Nanobody mutations against a putative Se/S carrier protein from Syntrophomonadaceae

The target is a Syntrophomonadaceae protein containing a putative Se/S carrier protein-like domain, and the sequence used may cover only one domain.

Target sequence: MDKSLFRTNDYCLFTFGSTSHALKAEAHLKRIGANFITIPTLREISASCGLSIKMYCDNREAYYCSIKENNILVDGVYHVTKRGNKLELQKIEGK

Starting nanobody: QVQLQESGGGLVQAGGSLRLSCAASGNIFIADAMGWYRQAPGKEREFVAAIEILGRTYYADSVKGRFTISRDNAKNTVYLQMNSLKPEDTAVYYCASAIYDYWGQGTQVTVSS

This is the structural model for those sequences.
């Protein structure tokens, strides 16, 4: 894992509708050597599952497609930036 | 307010061991991915170890096999077990969160030869 991903303030998230899908996504991304971290779902996001996957946004399309091809459902995709003391969230459409 | 408080630093001879603790106080939920950084005099702060919510751990190459990061979620505490310490491990050690920008104030570790 690129250690800079641990504290980067500009990144993308996958959220999930169930813990089952979150764990399958985590296991799949591990198998393919993806660069990601599993984190608790940000409190600013209303989601059914408390687990999310953090990645560099440049990887989001490839990881999304790989997960979908393996019948794992992603509930939402978010772009996160930290500005001052606030996290700014933008939900990404069409993914 | 959220604070991270490190403890367990001190003076130790080369080859010795120390265990650092990082306790969260206030309303922070320590389930975040947590990590340890260190800063030696005249150097930039560098990554040491991290642990994510599902328990995967990550280490700088210089500490692999000697340091172990762990967490106790019931106590909102993250630990760094440091074995086989070397003089080059001498630094101030900082605890940090990944998602939210919280840092501890640091604890000094000094390894004498």
């Amino acid at each position: 894992m690129d250690k800079s991903l641990f504290r980067t303030n500009d990144y993308c998230l996958f959220t999930f509708g169930s813990t089952s899908h979150a764990l399958k996504a985590e296991a799949h991304l591990k198998r393919i050597g993806a660069n990601f971290i599993t984190i608790p779902t940000l409190r600013e996001i209303s989601a059914s599952c408390g687990l999310s996957i953090k990645m560099y946004c440049d990887n989001r399309e490839a990881y999304y497609c790989s997960i979908k091809e393996n019948n794992i459902l992603v509930d939402g995709v978010y772009h996160v930036t930290k500005r001052g003391n606030k996290l700014e969230l933008q939900k990404i459409e069409g993914k | 307010q959220v604070q991270l408080q490190e403890s367990g630093g001190g003076l130790v001879q080369a080859g010795g061991s120390l265990r650092l603790s990082c306790a969260a106080s206030g309303n922070i939920f320590i389930a975040d991915a947590m990590g340890w950084y260190r800063q030696a005099p005249g150097k930039e702060r560098e990554f040491v170890a991290a642990i994510e919510i599902l328990g995967r751990t990550y280490y700088a190459d210089s500490v692999k096999g000697r340091f172990t990061i762990s967490r106790d979620n019931a106590k909102n505490t993250v630990y760094l077990q440091m074995n086989s310490l070397k003089p080059e491990d001498t630094a101030v050690y900082y605890c940090a969160s990944a998602i939210y920008d919280y840092w501890g104030q640091g604890t000094q570790v000094t390894v004498s030869s």

The site spans the target's N-terminal loop (including F6 and R7), a strand (I37 to P40) and a helix (L23, E26 and K30). Residues are numbered sequentially along each chain, not by an antibody scheme. All structures and effects on binding described here are computed, not measured. Each trial mutates the best design so far and is compared with it.

Trial 1. Once Y100T is introduced in CDR3, the nanobody is predicted to bind more weakly. The tyrosine packs against target R43 and L87 and hydrogen-bonds to E44. Threonine keeps a hydroxyl but probably lacks the reach for these contacts, although the variant cannot be placed reliably enough to confirm this.

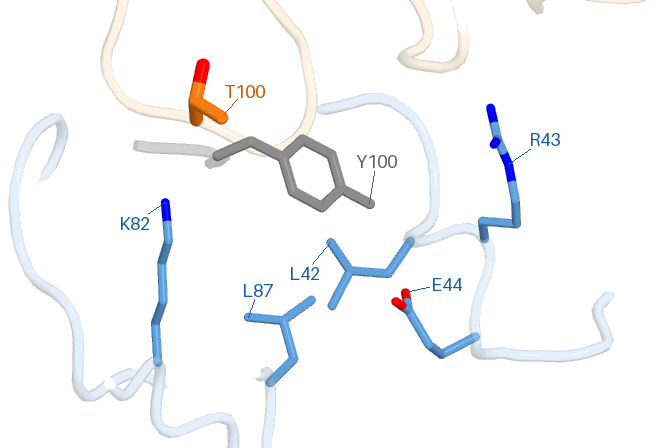
Y100T near target R43, E44 and L87, with the old side chain in gray, the new one in orange and target residues in blue. These views use one predicted model apiece and draw its polar contacts as dashes; the text counts only contacts that most of the models share.

Trial 2. A33R+D101N, in CDR1 and CDR3, greatly weakens predicted binding. Binder A33 lies against target F6, while binder D101 forms salt bridges with target R7 and K82. The variant's position is uncertain. Arginine may crowd F6 and asparagine gives up the complementary charge, but the two effects cannot be separated.

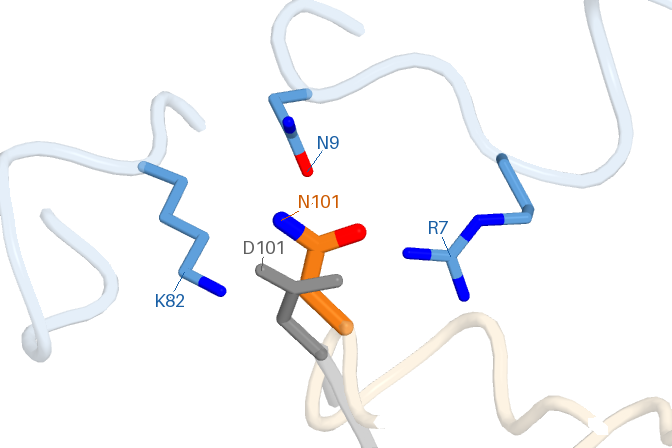
D101N, overlaid on the earlier pose, with target R7, N9 and K82.

Trial 3. E52H in CDR2 is likely to be detrimental to binding. The glutamate rests on target I37 and T38 and hydrogen-bonds to both the side chain and backbone of T38. No dependable pose emerges with histidine, whose rigid ring may fit poorly against the strand.

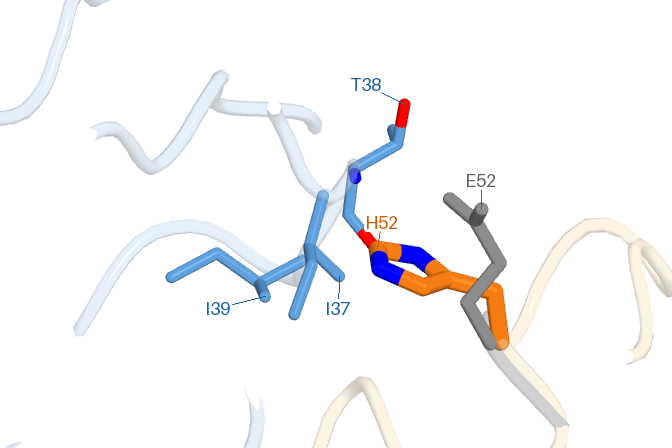
E52H, overlaid on the earlier pose, with target I37, T38 and I39.

Trial 4. After E52G+L54F in CDR2, predicted affinity is reduced. Glycine removes the side chain that bonds to target T38, and phenylalanine replaces a leucine lodged against target L23, E26 and T38. The new contacts are unresolved, and this trial alone cannot assign the loss to either mutation.

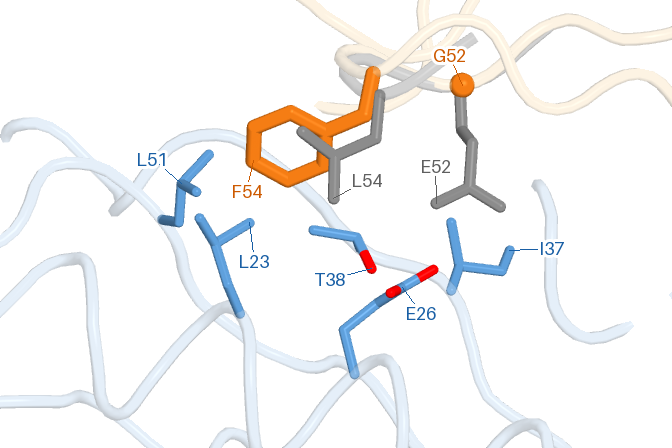
E52G+L54F, overlaid on the earlier pose, with target L23, E26, I37, T38 and L51.

Trial 5. Once L54W is introduced, the nanobody becomes a weaker predicted binder, with no reliable placement. Both aromatic replacements of binder L54 have now appeared in poorer designs. The space between the target's helix and strand, lined by L23, E26 and T38, seems to suit leucine better than a broad ring.

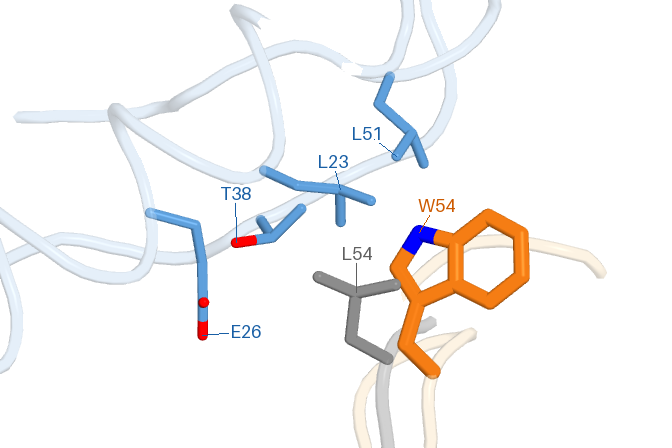
L54W, overlaid on the earlier pose, with target L23, E26, T38 and L51.

Trial 6. A31L+A50D, in CDR1 and CDR2, weakens predicted binding. Binder A31 only grazes target P40, whereas binder A50 packs against target F6. A carboxylate beside that nonpolar ring could be costly to bury, but the pose is uncertain and the leucine may also contribute.

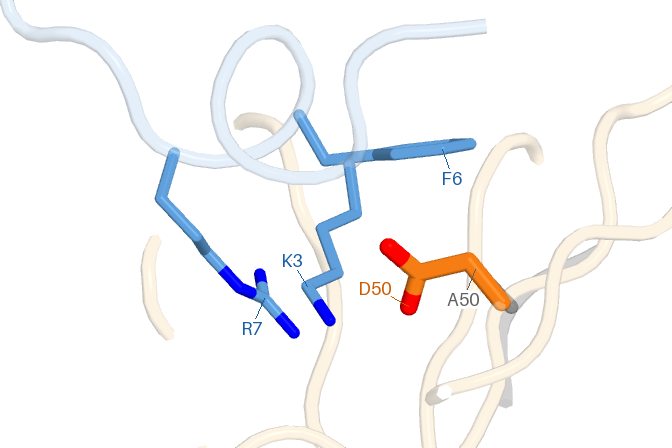
A50D with target K3, F6 and R7.

Trial 7. D32F+E52I, in CDR1 and CDR2, is likely to be strongly detrimental to binding. Binder D32 makes marginal contact with target P40, and binder E52 bonds to target T38. Both acids become bulky hydrophobic residues that may be hard to accommodate along the strand, though no trustworthy pose shows which matters more.

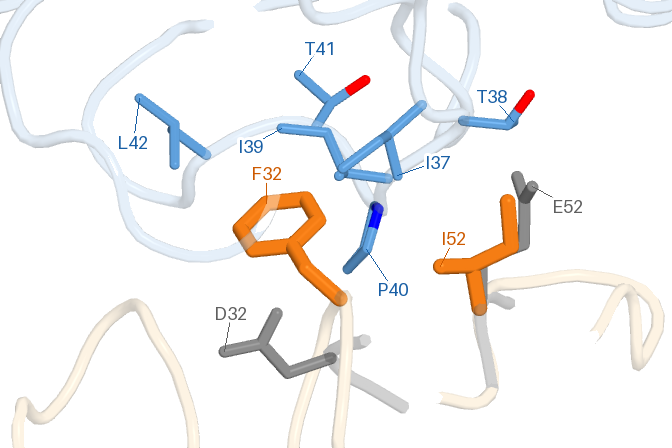
D32F+E52I, overlaid on the earlier pose, with target I37 to L42.

Trial 8. After M34S+S97W, in CDR1 and CDR3, computed affinity falls. Binder M34 has little contact with target F6, and binder S97 hydrogen-bonds through its backbone to target R7. The variant's contacts are unknown. Tryptophan could displace that backbone, or serine could loosen the nanobody's core, where this methionine usually sits.

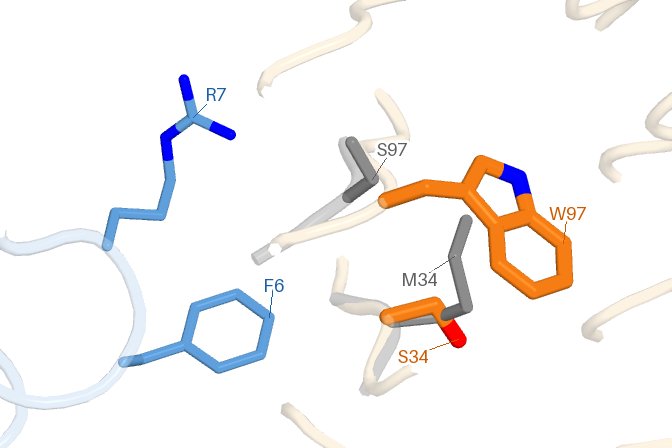
M34S+S97W, overlaid on the earlier pose, with target F6 and R7.

Trial 9. Once I53V+A98D is introduced in CDR2 and CDR3, the nanobody is predicted to bind much more tightly. Binder D98 retains the alanine's contact with target F6 and adds a hydrogen bond to the backbone of target R7 and a salt bridge with target K54. The smaller V53 stays on target T38 and I39 but leaves P40 and L51. Elsewhere, binder F47 moves from target K3 to F6, binder Y58 meets target I37, and binder Y100 meets target P40. The aspartate's well-matched polar partners offer a plausible explanation, but neither mutation is tested alone. Both are carried forward.

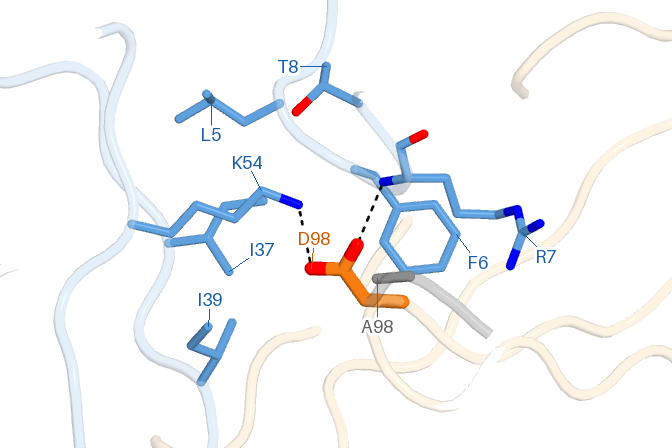
A98D with target F6, R7, K54 and neighboring residues.

Trial 10. E52G+Y58S in CDR2 strengthens predicted binding, and both mutations are kept. In the preceding design, binder E52 bonds to target T38 but lies near the like-charged target E26. Binder Y58 bonds to the backbone of target F36 and rests on I37. The replacements make only faint contacts, G52 with target I37 and T38, and S58 with target S4.

However, binder V53 gains a backbone-to-backbone hydrogen bond with target T38 and packs against L51, and binder A33 reaches target I37. Less bulk and less repulsion may let CDR2 settle against the strand, outweighing the lost bonds, which include the salt bridge from binder D101 to target K82. The result also points toward L54F as the liability in trial 4, although the surrounding sequence differs.

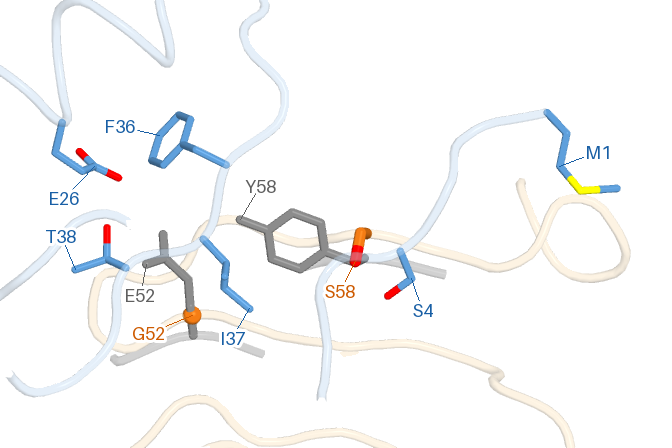
E52G+Y58S with target S4, E26, F36, I37 and T38.

Trial 11. G35L in CDR1 is likely to be highly detrimental to binding. Leucine packs against target F6, which the glycine scarcely reaches, but binder Y37 loses its own contact with that ring and binder A33 leaves target I37. Binder F47 shifts from target S4 to K3, and binder R56 and S58 pick up target M1. The added side chain appears to intrude on the space F6 needs, rearranging the interface around it.

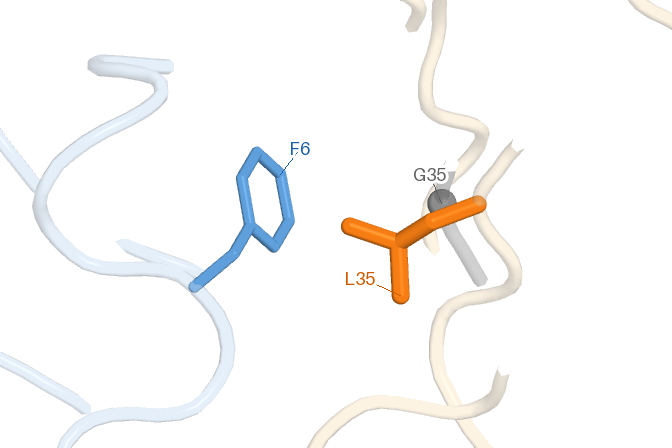
G35L with target F6.

Trial 12. After D32F in CDR1, predicted affinity drops sharply. Phenylalanine packs against target P40, as the aspartate does by this stage. Binder V53, however, loses its backbone bond to target T38 and its contact with L51, and binder A33 leaves target I37. New contacts form with target M1, R43 and K54 but apparently do not compensate. The ring may push the nanobody off the strand, and it could also account for some of the loss in trial 7.

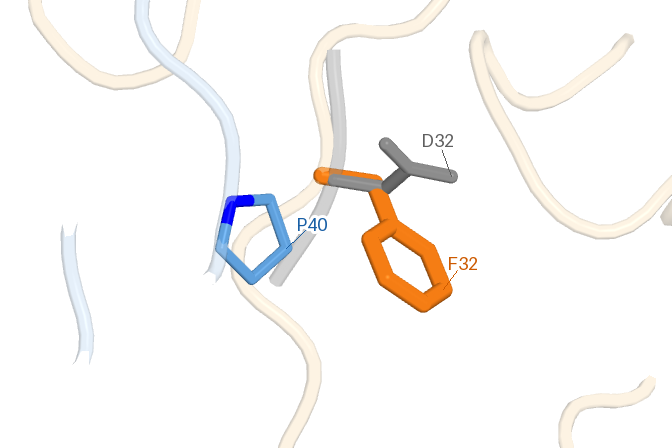
D32F with target P40.

Trial 13. Once G35Q+A96F is introduced in CDR1 and CDR3, modelled binding becomes far weaker. Both original residues border target F6, binder G35 loosely and binder A96 closely. The variant has no credible pose and the mutations are not separated, but crowding around F6 would agree with trial 11.

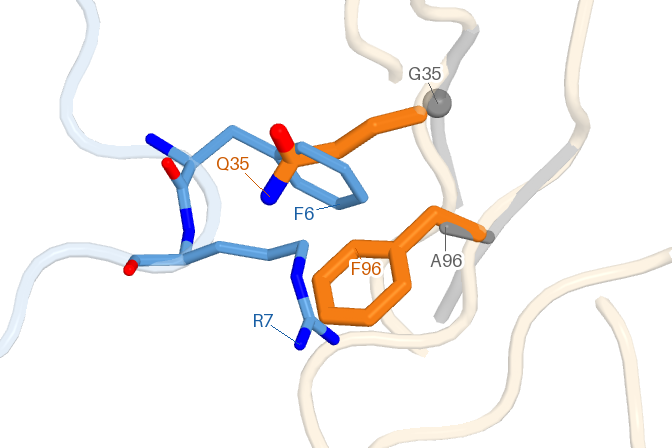
G35Q+A96F, overlaid on the earlier pose, with target F6 and R7.

Trial 14. D32Y+A33N in CDR1 greatly weakens predicted binding. Tyrosine keeps the contact with target P40, and asparagine trades packing on target I37 for a hydrogen bond to the T38 backbone. Binder R56 gains a salt bridge with target E26 but approaches the like-charged K30. Binder V53 loses target I39 and, as with D32F, its backbone bond to T38. That shared loss suggests a cost to aromatic bulk at binder position 32, though the asparagine may add to it.

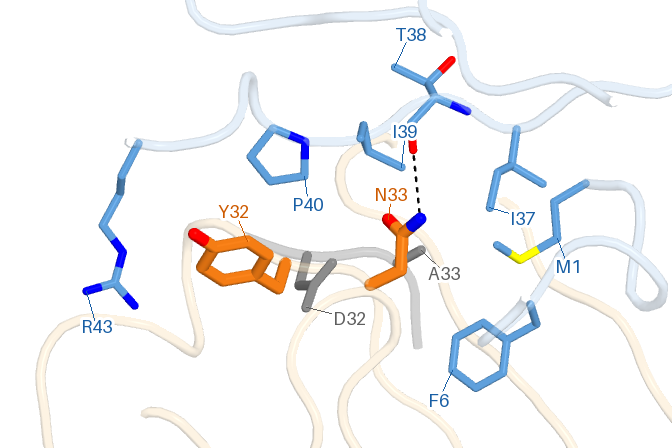
D32Y+A33N with target F6, I37 to P40 and nearby residues.

Trial 15. R56T in CDR2 is likely to be beneficial for binding, and it is carried forward. The arginine bonds to the backbone of target A34 and packs against F36. Threonine keeps F36, adds packing on target K30 and hydrogen-bonds to target E26, while binder A33 loses target I37. A short, neutral hydroxyl side chain may suit this helix because it can engage E26 without bringing positive charge near K30.

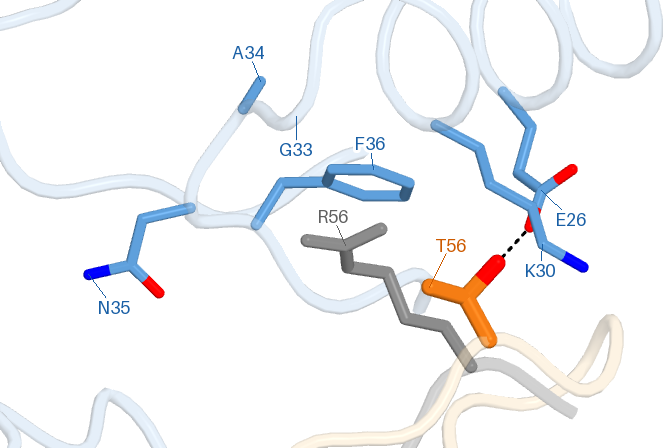
R56T with target E26, K30, A34 and F36.

Trial 16. After A31P in CDR1, predicted affinity is essentially unchanged. Alanine and proline both only skim target P40, consistent with a peripheral position. The mutation is not retained.

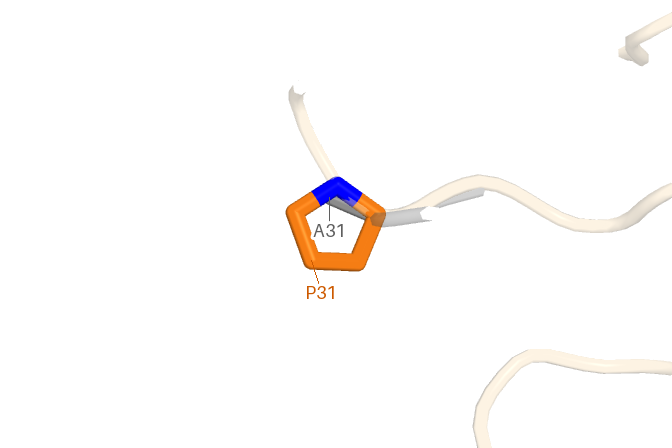
A31P, with no target residue close enough to be drawn.

The best design overall comes from trial 15 and carries E52G+I53V+R56T+Y58S+A98D. Its interface is modelled with confidence, and it is predicted to bind far better than the starting nanobody.

Final sequence: QVQLQESGGGLVQAGGSLRLSCAASGNIFIADAMGWYRQAPGKEREFVAAIGVLGTTSYADSVKGRFTISRDNAKNTVYLQMNSLKPEDTAVYYCASDIYDYWGQGTQVTVSS

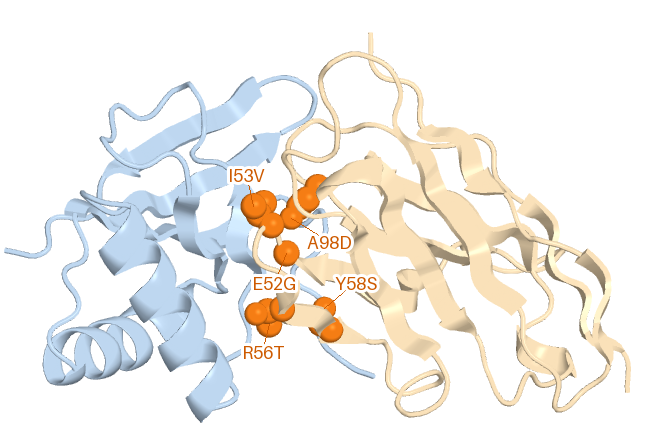
The final complex, with the target in pale blue, the binder in pale orange and side chains that differ from the start as orange spheres.

The predictions favor a binder that leaves room for target F6 and R7. Aromatic binder residues Y37, F47 and W103 pack around this pair, while small G35, A50 and A96 border F6. Acidic side chains at binder positions 98 and 101 pair with target K54 and R7, respectively, and the backbone of binder S97 also bonds to R7.

Along the target's strand and helix, the predictions favor a compact CDR2. It has glycine at 52 and serine at 58, valine at 53 with its backbone bonded to target T38, leucine at 54 against target L23 and L51, and threonine at 56 bonded to target E26. In CDR3, hydrophobic I99 covers target I39 and L42, and tyrosine is preferred to threonine at 100, where it lies on target P40. Some of these preferences rest on paired mutations or on contacts alone. The predictions argue against bulk beside target F6, aromatic rings at binder positions 32 and 54, and new contacts that come at the expense of the backbone pairing with target T38.